Mutating an antibody Fv against AcrR

The target was AcrR, a helix-turn-helix transcriptional regulator from Actinomycetes. Its site was mostly helical, with an acidic stretch beside a patch of aromatic residues. All structures and binding outcomes here were computed, and none was checked by experiment.

Target sequence: MPRNRQQIPKAEREAALVDHAWELFATRGYKGTSLAEVGRAAGVAANAVRWYFPTKDDLFAAALDHYVTQVRERIEADEELAGDPQRELVALLLDMEPYRGLHREAYERIGDSEALAGTYGQIQEWLEGRLLAAITGELPADADVGLIADTAHVLFEGLLVSVRRLDRPTAEVVQLLTEALTAAAAARCGAGG

Starting design: VH: QVQLVQSGAEVKKPGASVKVSCKASGYTIDNLVVHWVRQAPGQRLEWMGWIIIKSGYLKYSQKFQGRVTITRDTSASTAYMELSSLRSEDTAVYYCAGSFFLPRESYYFYYWGQGTLVTVSS VL: DIQMTQSPSTLSASVGDRVTITCRASQSDDFAVAWYQQKPGKAPKLLIYDASTLYSGVPSRFSGSGSGTEFTLTISSLQPDDFATYYCQQKEESKFTFGQGTKVEIK

Here is the predicted structure of the unmutated complex.
């Protein structure tokens, strides 16, 4: 690892660019936002923006990462959610719901951007970790935890990018998911037994 | 420091498949992007694709789409590259190489495996 | 798509010589050129990234410069350890492209 965000004295300027970028991406979408527009909002030229974020995808990934990190930190600090990993993951999914179209645009570009792939990978790891924490006590000792996490990954992806509006509360969908994964894990281990 | 250690040399017949492994170790492997790059004798380096071990997100080079499969085993911190329908032109040294998914850091190959020679002959 | 063309393909030089290798991209990109050294039977090794930044542990006799479509790698005083093949590399979106290489040989 050569770098993290704390290593460069110009981190304040990067943070300001990311804040302006998030506001524009969140209101205008990926296609409706340009590096030049972010530069104007931040009081810098487009070429200066490219010095920090060489591509729009790099800036987009940074803006998404910043937004989601702030939401996760808020959730982790919330005393009402403390010690309840299922409620924590539902809270993140609910906060991300208004931006489903933006998440879909990001997923269309994941194959072209390591930064976007990394950002959504970290989001998925956080969600999967909370799911596993919520159900670990219900799982057989020999349950395939990796397969459960992979299955949850697919379902969380669907929730993040679905074009179809669900007429169901997110908490209800997640509850069914946890029940289904627990039941399937028990059935698979019993069948092998 | 990240270290990449690859599986050993292989000899294959035309039409077979080969699967090369690349085990990653060291600090900060959670943000590691593993690339596959090959080099035929006397030829330039040729990028084949990448995968993020932790998430499984990947991209294939268009040239290899349909013949290459890149996978990973997160618990083993290992990436795999499988090339199918082998031809004599696929004889090459196959390298895994490491970058990071952070801005500007995803552009360069900081770490390299030792290479795996794959020989395709009748 | 970016095509990377190096010149020369082969370069004969003596210890102590100043060596310059040129890499030309078919399209302009100011940020994404790296240089690698490869010795026979060994994996490549990063020398220079971001056109001019020396990677950790690389001797200061190596330097990089350039912008737009033309980039250079310079070895200020060639050492016996420097006889190798050198590759430039650029990224466009998620596509990584290497030059054909420049072999530096003993004169």
């Amino acid at each position: 690892m050569p770098r993290n965000r704390q290593q460069i004295p110009k981190a304040e300027r990067e943070a300001a660019l990311v804040d302006h970028a998030w506001e524009l991406f969140a209101t205008r979408g990926y296609k409706g936002t340009s590096l030049a527009e972010v530069g104007r909002a931040a009081g810098v030229a487009a070429n200066a923006v490219r010095w920090y974020f060489p591509t729009k995808d790099d800036l987009f990934a940074a803006a998404l990462d910043h937004y989601v990190t702030q939401v996760r930190e808020r959730i982790e600090a919330d005393e009402e959610l403390a010690g309840d990993p299922q409620r924590e993951l539902v809270a993140l999914l609910l906060d991300m719901e208004p931006y489903r179209g933006l998440h879909r645009e990001a997923y269309e570009r994941i194959g072209d951007s390591e930064a976007l792939a990394g950002t959504y990978g970290q989001i998925q790891e956080w969600l999967e970790g909370r799911l596993l924490a919520a159900i670990t006590g219900e799982l057989p000792a020999d349950a395939d935890v990796g397969l459960i996490a992979d299955t949850a990954h697919v379902l969380f992806e669907g929730l993040l990018v679905s074009v179809r509006r669900l007429d169901r509360p997110t908490a209800e969908v997640v509850q069914l998911l946890t029940e289904a994964l627990t039941a399937a894990a028990a059935a698979r281990c019993g069948a092998g037994g | 420091q990240v270290q990449l250690v690859q599986s050993g040399a292989e000899v294959k017949k035309p039409g077979a498949s080969v699967k090369v492994s690349c085990k990653a170790s060291g600090y900060t492997i959670d943000n590691l992007v593993v690339h596959w790059v090959r080099q035929a004798p006397g030829q330039r380096l040729e990028w084949m694709g990448w995968i993020i071990i932790k998430s499984g997100y990947l991209k294939y080079s268009q040239k290899f789409q349909g013949r290459v499969t890149i996978t990973r085993d997160t618990s083993a911190s290992t990436a795999y590259m499988e090339l199918s329908s082998l031809r004599s032109e696929d004889t090459a040294v196959y390298y895994c190489a490491g970058s990071f998914f952070l801005p500007r850091e995803s552009y360069y190959f900081y770490y390299w495996g030792q290479g795996t020679l794959v020989t395709v002959s009748s | 798509d970016i095509q990377m063309t190096q010149s020369p393909s082969t370069l004969s030089a003596s210890v102590g010589d100043r060596v310059t290798i040129t890499c030309r991209a078919s399209q302009s990109d100011d940020f994404a050129v790296a240089w690698y050294q490869q010795k026979p039977g060994k994996a490549p090794k990063l020398l220079i990234y971001d056109a001019s930044t020396l990677y950790s542990g690389v001797p200061s006799r190596f330097s990089g410069s350039g912008s737009g479509t033309e980039f250079t790698l310079t070895i200020s005083s060639l050492q016996p350890d420097d006889f190798a093949t050198y590759y430039c590399q650029q990224k466009e979106e998620s596509k990584f492209t290497f030059g054909q290489g420049t072999k530096v040989e003993i004169k």

Binder residues carry H: for the heavy chain or L: for the light chain, and target residues have no prefix. Numbering is sequential along each chain. Each candidate was made from the working design, the best so far, and compared with it.

The first candidate combined H:F101Y and H:S106T in CDR-H3. H:Phe101 had rested against Glu114, Gly118 and Gln122, and H:Ser106 against Glu114. The pair was predicted to bind much more weakly. No reliable pose emerged, so either the added hydroxyl or threonine's extra methyl could have crowded the area around Glu114.

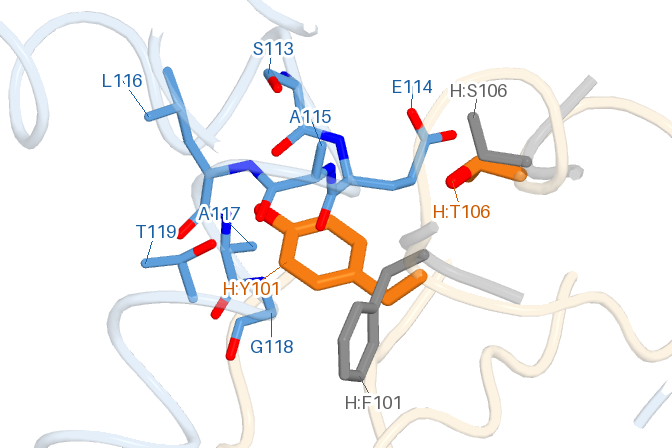
H:F101Y and H:S106T are overlaid on the earlier pose near Glu114 and Gly118, with old side chains gray, new ones orange and target residues blue. Only one of the repeated predictions is pictured each time, with dashes for its possible hydrogen bonds; the discussion ignores those that don't recur across predictions.

Next came H:V33E in CDR-H1, with H:F101Q. Both original residues had touched Glu114. The modelled interaction got far weaker, and the binder could not be placed with confidence. A new carboxylate beside Glu114 may have been repelled, although the glutamine's part could not be separated.

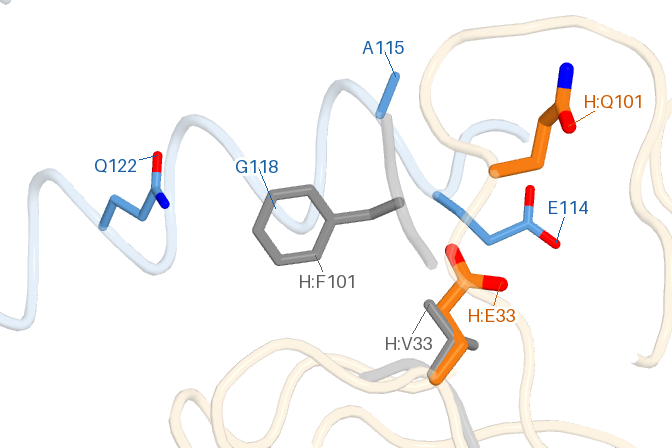
H:V33E and H:F101Q are superimposed on the earlier pose beside Glu114, Gly118 and Gln122.

H:W50Y was paired with H:F100M. H:Trp50 in CDR-H2 had hydrogen-bonded to Glu114 and lain against Ala117, while H:Phe100 had no lasting target contact. This was expected to be a much weaker binder. Its pose was unresolved. Tyrosine may have covered the helix less well than the broad indole, or methionine may have unsettled CDR-H3.

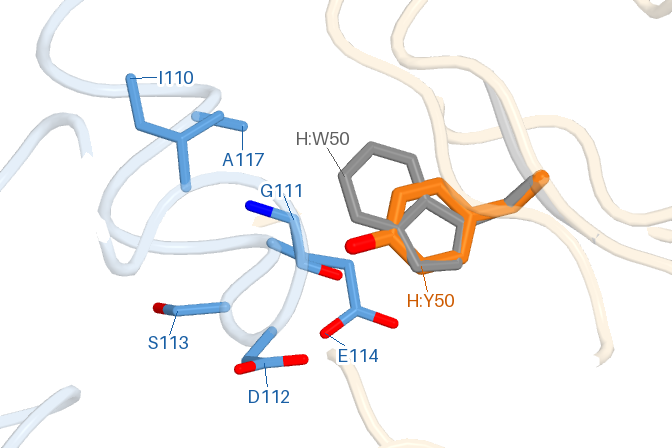
H:W50Y is laid onto the earlier pose near Gly111, Glu114 and Ala117.

Another candidate carried H:Y107F and L:E93T. H:Tyr107 had leaned on Pro54 and hydrogen-bonded to Asp58, whereas L:Glu93 in CDR-L3 only grazed Asp112. Predicted binding weakened sharply, leaving no dependable pose. Phenylalanine lacks the hydroxyl that reached Asp58, a plausible but unisolated cause.

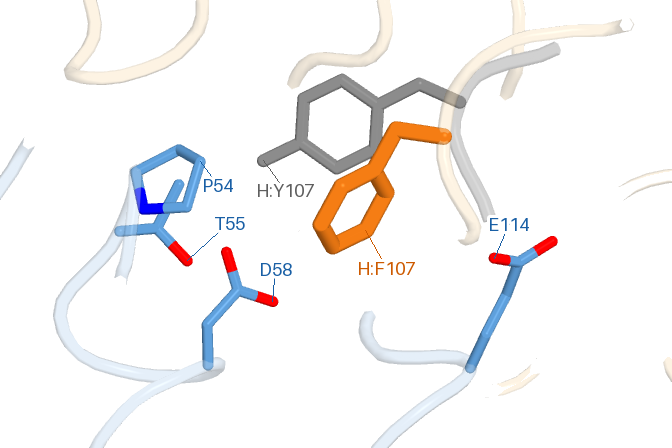
H:Y107F is shown with Pro54, Thr55 and Asp58.

H:Y57N and H:S106N followed. The ring of H:Tyr57 in CDR-H2 had covered Ile110, Ala117, Tyr120 and Gly121, with a hydrogen bond to Glu157, and H:Ser106 adjoined Glu114. The candidate was predicted to bind far more weakly and had no settled placement. Asparagine would replace little of the ring's nonpolar surface and might also have been too large at H:106.

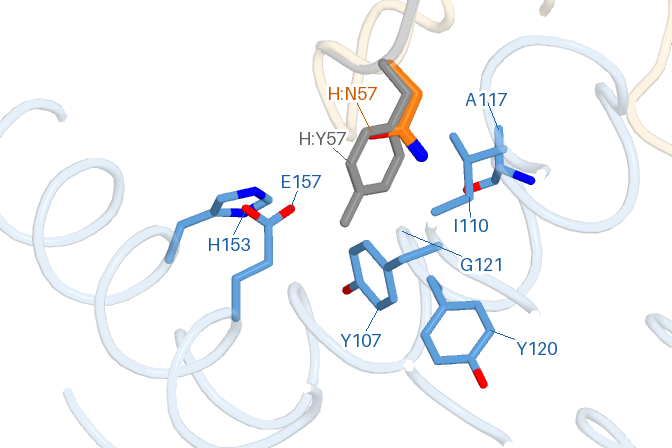
H:Y57N is overlaid on the earlier pose among Ile110, Ala117, Tyr120 and Glu157.

H:L102F was then tried with H:S106T. H:Leu102 had no steady contact with the target, unlike the serine beside Glu114. The modelled interaction became much weaker, with no trustworthy pose. Every replacement of H:Ser106 had now accompanied a large predicted loss, suggesting little room there, though none was made alone.

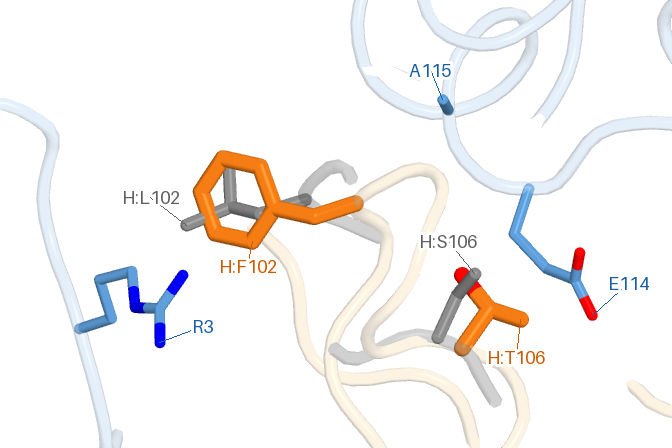
H:L102F and H:S106T are placed on the earlier pose near Arg3, Glu114 and Ala115.

The next mutations were H:R104Q and L:S94E. H:Arg104 had hydrogen-bonded to the backbone of Trp51, and L:Ser94 had sat against Asp112. A far weaker binder was expected, and its position remained uncertain. The shorter glutamine may have missed the backbone, while glutamate would have brought negative charge up to Asp112.

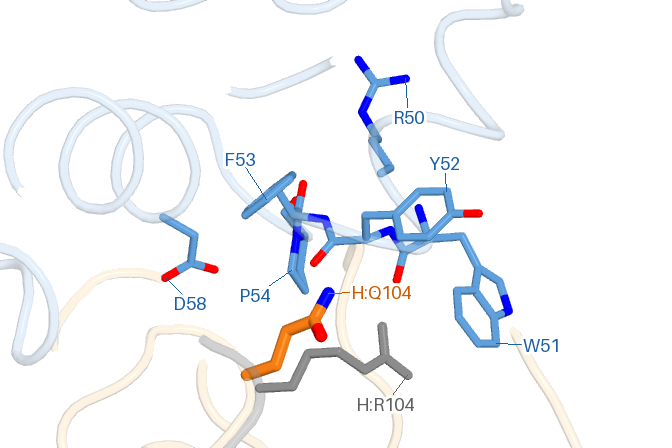
H:R104Q is superimposed on the earlier pose beside Arg50, Trp51 and Pro54.

H:P103W came with L:K91N. The proline had nestled against Phe53 and Asp58, and the lysine had formed a salt bridge with Glu114. This candidate was predicted to bind much more weakly. No convincing pose was found. Neutral asparagine could not keep the salt bridge, and a bulky tryptophan may have distorted the loop.

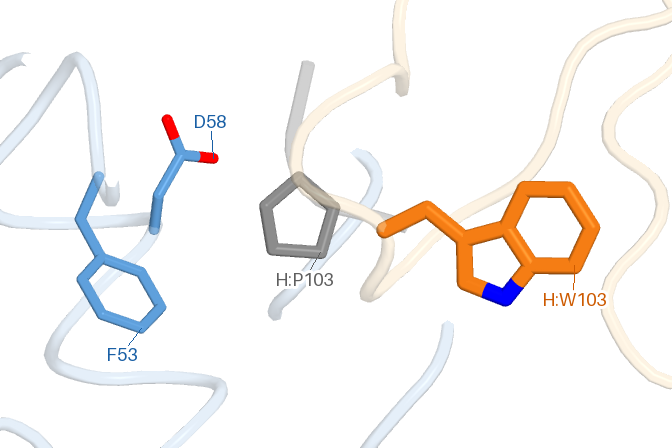
H:P103W is shown next to Phe53 and Asp58.

H:F101Y returned, this time with L:F96Y in CDR-L3. Both phenylalanines had touched Glu114, and H:Phe101 also met Gly118 and Gln122. The modelled interaction got stronger, and this became the working design. H:Tyr101 hydrogen-bonded to Gln122 and L:Tyr96 to Glu114, while H:Trp50 lost its hydrogen bond to Glu114. H:Lys59 gained a hydrogen bond to the backbone of Gly111, and L:Ser94 to the backbone of Asp112 and Ser113. The new hydroxyls probably suited these polar neighbours. Since tyrosine was tolerated at H:101, H:S106T looked the likelier problem in the first candidate.

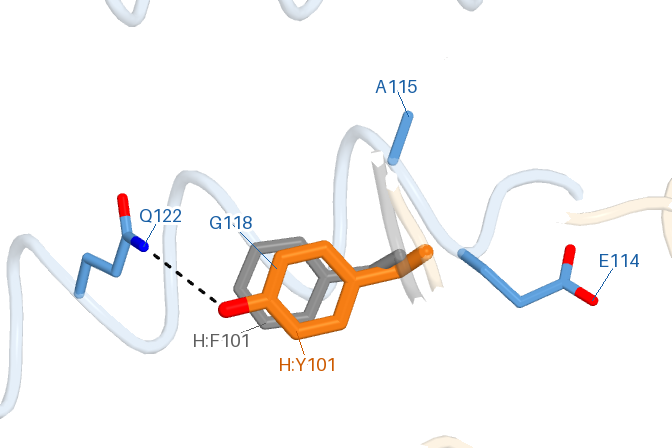
H:F101Y is shown with Glu114, Gly118 and Gln122.

In CDR-H2, H:S55A was combined with H:Y57V. The serine had only brushed Ala117 and Gly121, while the tyrosine spanned Ile110, Tyr120 and their neighbours. Predicted binding was essentially unchanged, so the working design stayed. H:Ala55 remained marginal and H:Val57 touched only Ala117, but H:Lys54 reached Glu125 and H:Tyr101 reached Ala115. These gains may have offset the lost ring, and valine may have preserved enough nonpolar bulk where asparagine had not.

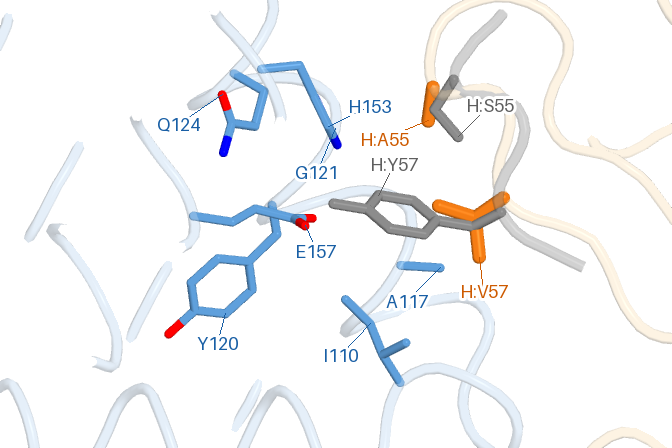
H:S55A and H:Y57V are shown near Ala117, Tyr120, Gly121 and Glu157.

H:I52Q and H:K59R also lay in CDR-H2. H:Ile52 had rested on Ala117, and H:Lys59 had bonded to the Gly111 backbone and formed a salt bridge with Asp112. The candidate was expected to be a weaker binder and was dropped. H:Gln52 added hydrogen bonds to the backbone of Glu114 and Gly118. H:Arg59 kept the salt bridge but lost the backbone bond, and L:Ser94 lost its bonds to Ser113 and Glu114. The new polar contacts apparently did not repay the disruption of the existing ones.

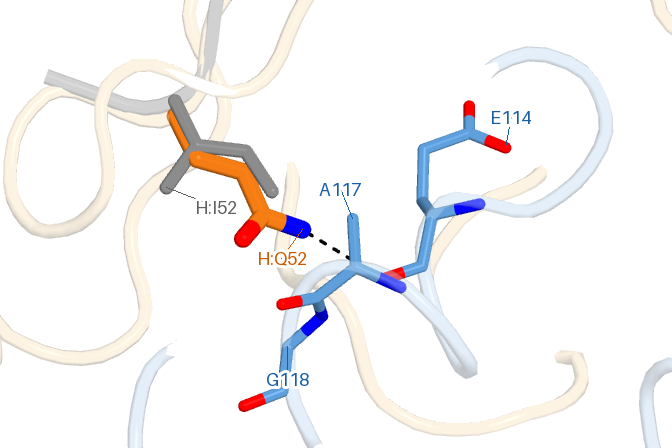
H:I52Q is shown against Glu114, Ala117 and Gly118.

Back in CDR-H3, H:Y101H was joined by H:R104Y. H:Tyr101 had hydrogen-bonded to Gln122, and H:Arg104 had engaged the Trp51 backbone and Pro54. The modelled interaction got weaker, and neither mutation was kept. Histidine still touched Glu114 and Gly118 but missed Gln122, while H:Tyr104 merely skimmed Glu14 and Tyr52 through Pro54. H:Lys59 and L:Ser94 also lost their backbone hydrogen bonds. Removing arginine's long, flexible hydrogen-bond donor may have loosened the whole fit.

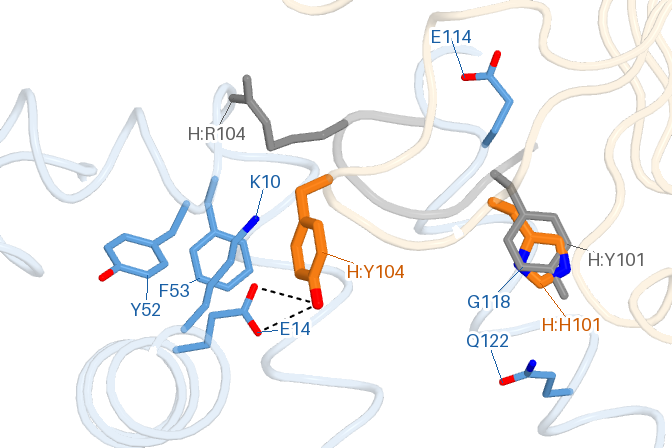
H:Y101H and H:R104Y are shown with Glu14, Tyr52, Phe53, Glu114 and Gln122.

H:S55G was tested with L:E93R. H:Ser55 had made little contact with Ala117 and Gly121, and L:Glu93 had held its negative charge close to Asp112. This candidate was predicted to bind more tightly and became the working design. The backbone of H:Gly55 hydrogen-bonded to Glu125, H:Lys54 touched the same residue, and L:Arg93 lay against Asp112. Reversing the charge probably relieved repulsion, and glycine may have let CDR-H2 approach the helix. Their shares could not be separated.

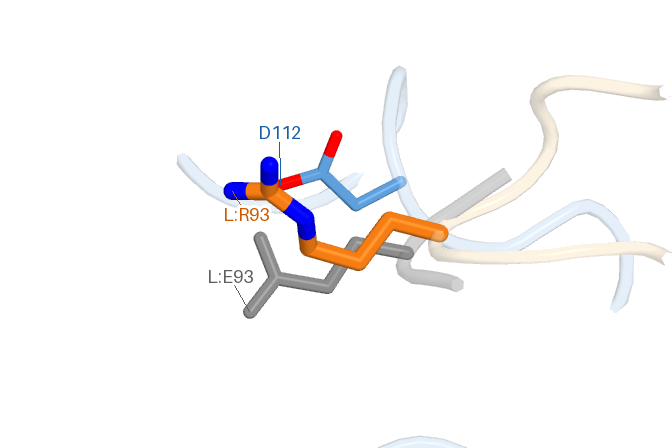
L:E93R is shown beside Asp112.

H:I52W and H:R104M replaced the isoleucine on Ala117 and the arginine at Trp51 and Pro54. A much weaker binder was predicted, with no credible pose, and it was set aside. Tryptophan may have been too large against the helix, and methionine could not supply arginine's hydrogen bond.

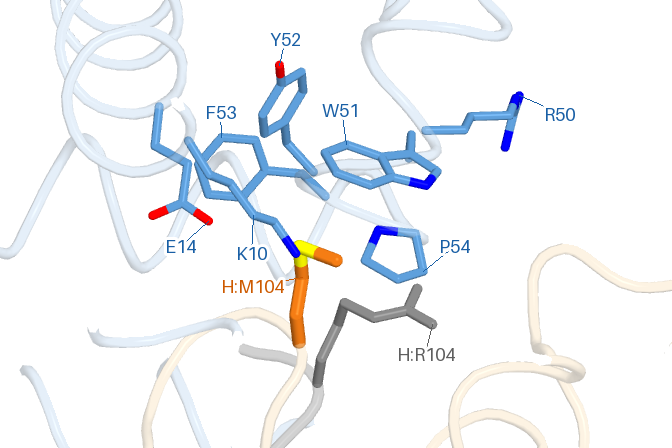
H:R104M is shown near Arg50, Trp51 and Pro54.

H:I52V was paired with H:Y101D. The isoleucine had touched Ala117, while the tyrosine covered Glu114, Ala115 and Gly118 and bonded to Gln122. The modelled interaction strengthened, and both mutations entered the working design. H:Val52 kept the Ala117 contact, H:Asp101 touched only Gly118, and H:Trp50 and H:Pro103 gained contacts with Gly111 and Ala115, respectively. Smaller side chains may have allowed closer seating, but the contacts did not explain why aspartate was acceptable near such an acidic surface.

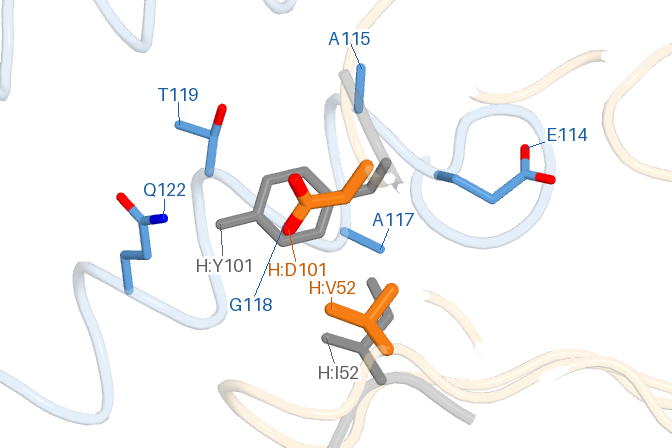
H:I52V and H:Y101D are shown along Glu114, Ala117, Gly118 and Gln122.

H:Y57A was combined with L:R93I. H:Tyr57 by then hydrogen-bonded to the target's Tyr107 and Glu157 and touched a patch including Ile110, Tyr120 and His153, while L:Arg93 formed a salt bridge with Asp112. The candidate was expected to bind far more weakly, lacked a reliable pose and was discarded. Isoleucine removed the charge pairing, and alanine offered even less surface than the valine tolerated earlier. Either could have been responsible.

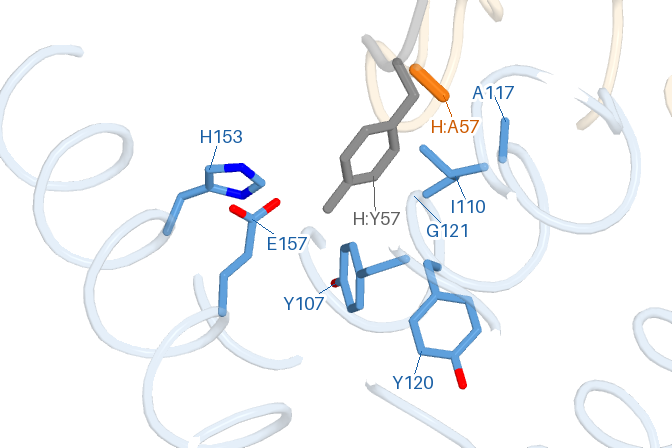
H:Y57A is laid onto the earlier pose near the target's Tyr107, Ile110, Tyr120 and Glu157.

The best design overall carried H:I52V, H:S55G, H:F101D, L:E93R and L:F96Y. It was predicted to bind much more tightly than the start, with a confidently modelled interface that also included a salt bridge from framework residue H:Arg72 to Glu125.

Final design: VH: QVQLVQSGAEVKKPGASVKVSCKASGYTIDNLVVHWVRQAPGQRLEWMGWIVIKGGYLKYSQKFQGRVTITRDTSASTAYMELSSLRSEDTAVYYCAGSFDLPRESYYFYYWGQGTLVTVSS VL: DIQMTQSPSTLSASVGDRVTITCRASQSDDFAVAWYQQKPGKAPKLLIYDASTLYSGVPSRFSGSGSGTEFTLTISSLQPDDFATYYCQQKERSKYTFGQGTKVEIK

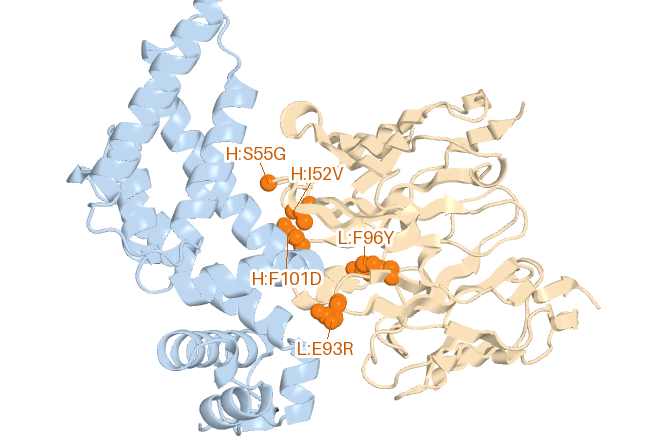
The final complex is shown with the target pale blue, the binder pale orange and side chains that differ from the start as orange spheres.

Because mutations came in pairs, preferences at single positions remained inferences. The predictions favored positive charges and hydrogen-bond donors facing the acidic residues: H:Lys59 and L:Arg93 at Asp112, and L:Lys91, L:Ser94 and L:Tyr96 at Glu114. Against Ala117 they favored the broad ring of H:Trp50 and a compact nonpolar residue at H:52, with glycine at H:55 near Glu125. Tyrosine at H:57 made extensive contacts, although valine was tolerated, and H:101 did not need a ring. On the other patch they favored H:Pro103 against Phe53, H:Arg104 at the Arg50 and Trp51 backbone, and H:Tyr107 bonded to Asp58. They argued against acids at H:33, L:93 or L:94, extra bulk at H:52, H:103 or H:106, and replacing H:Arg104.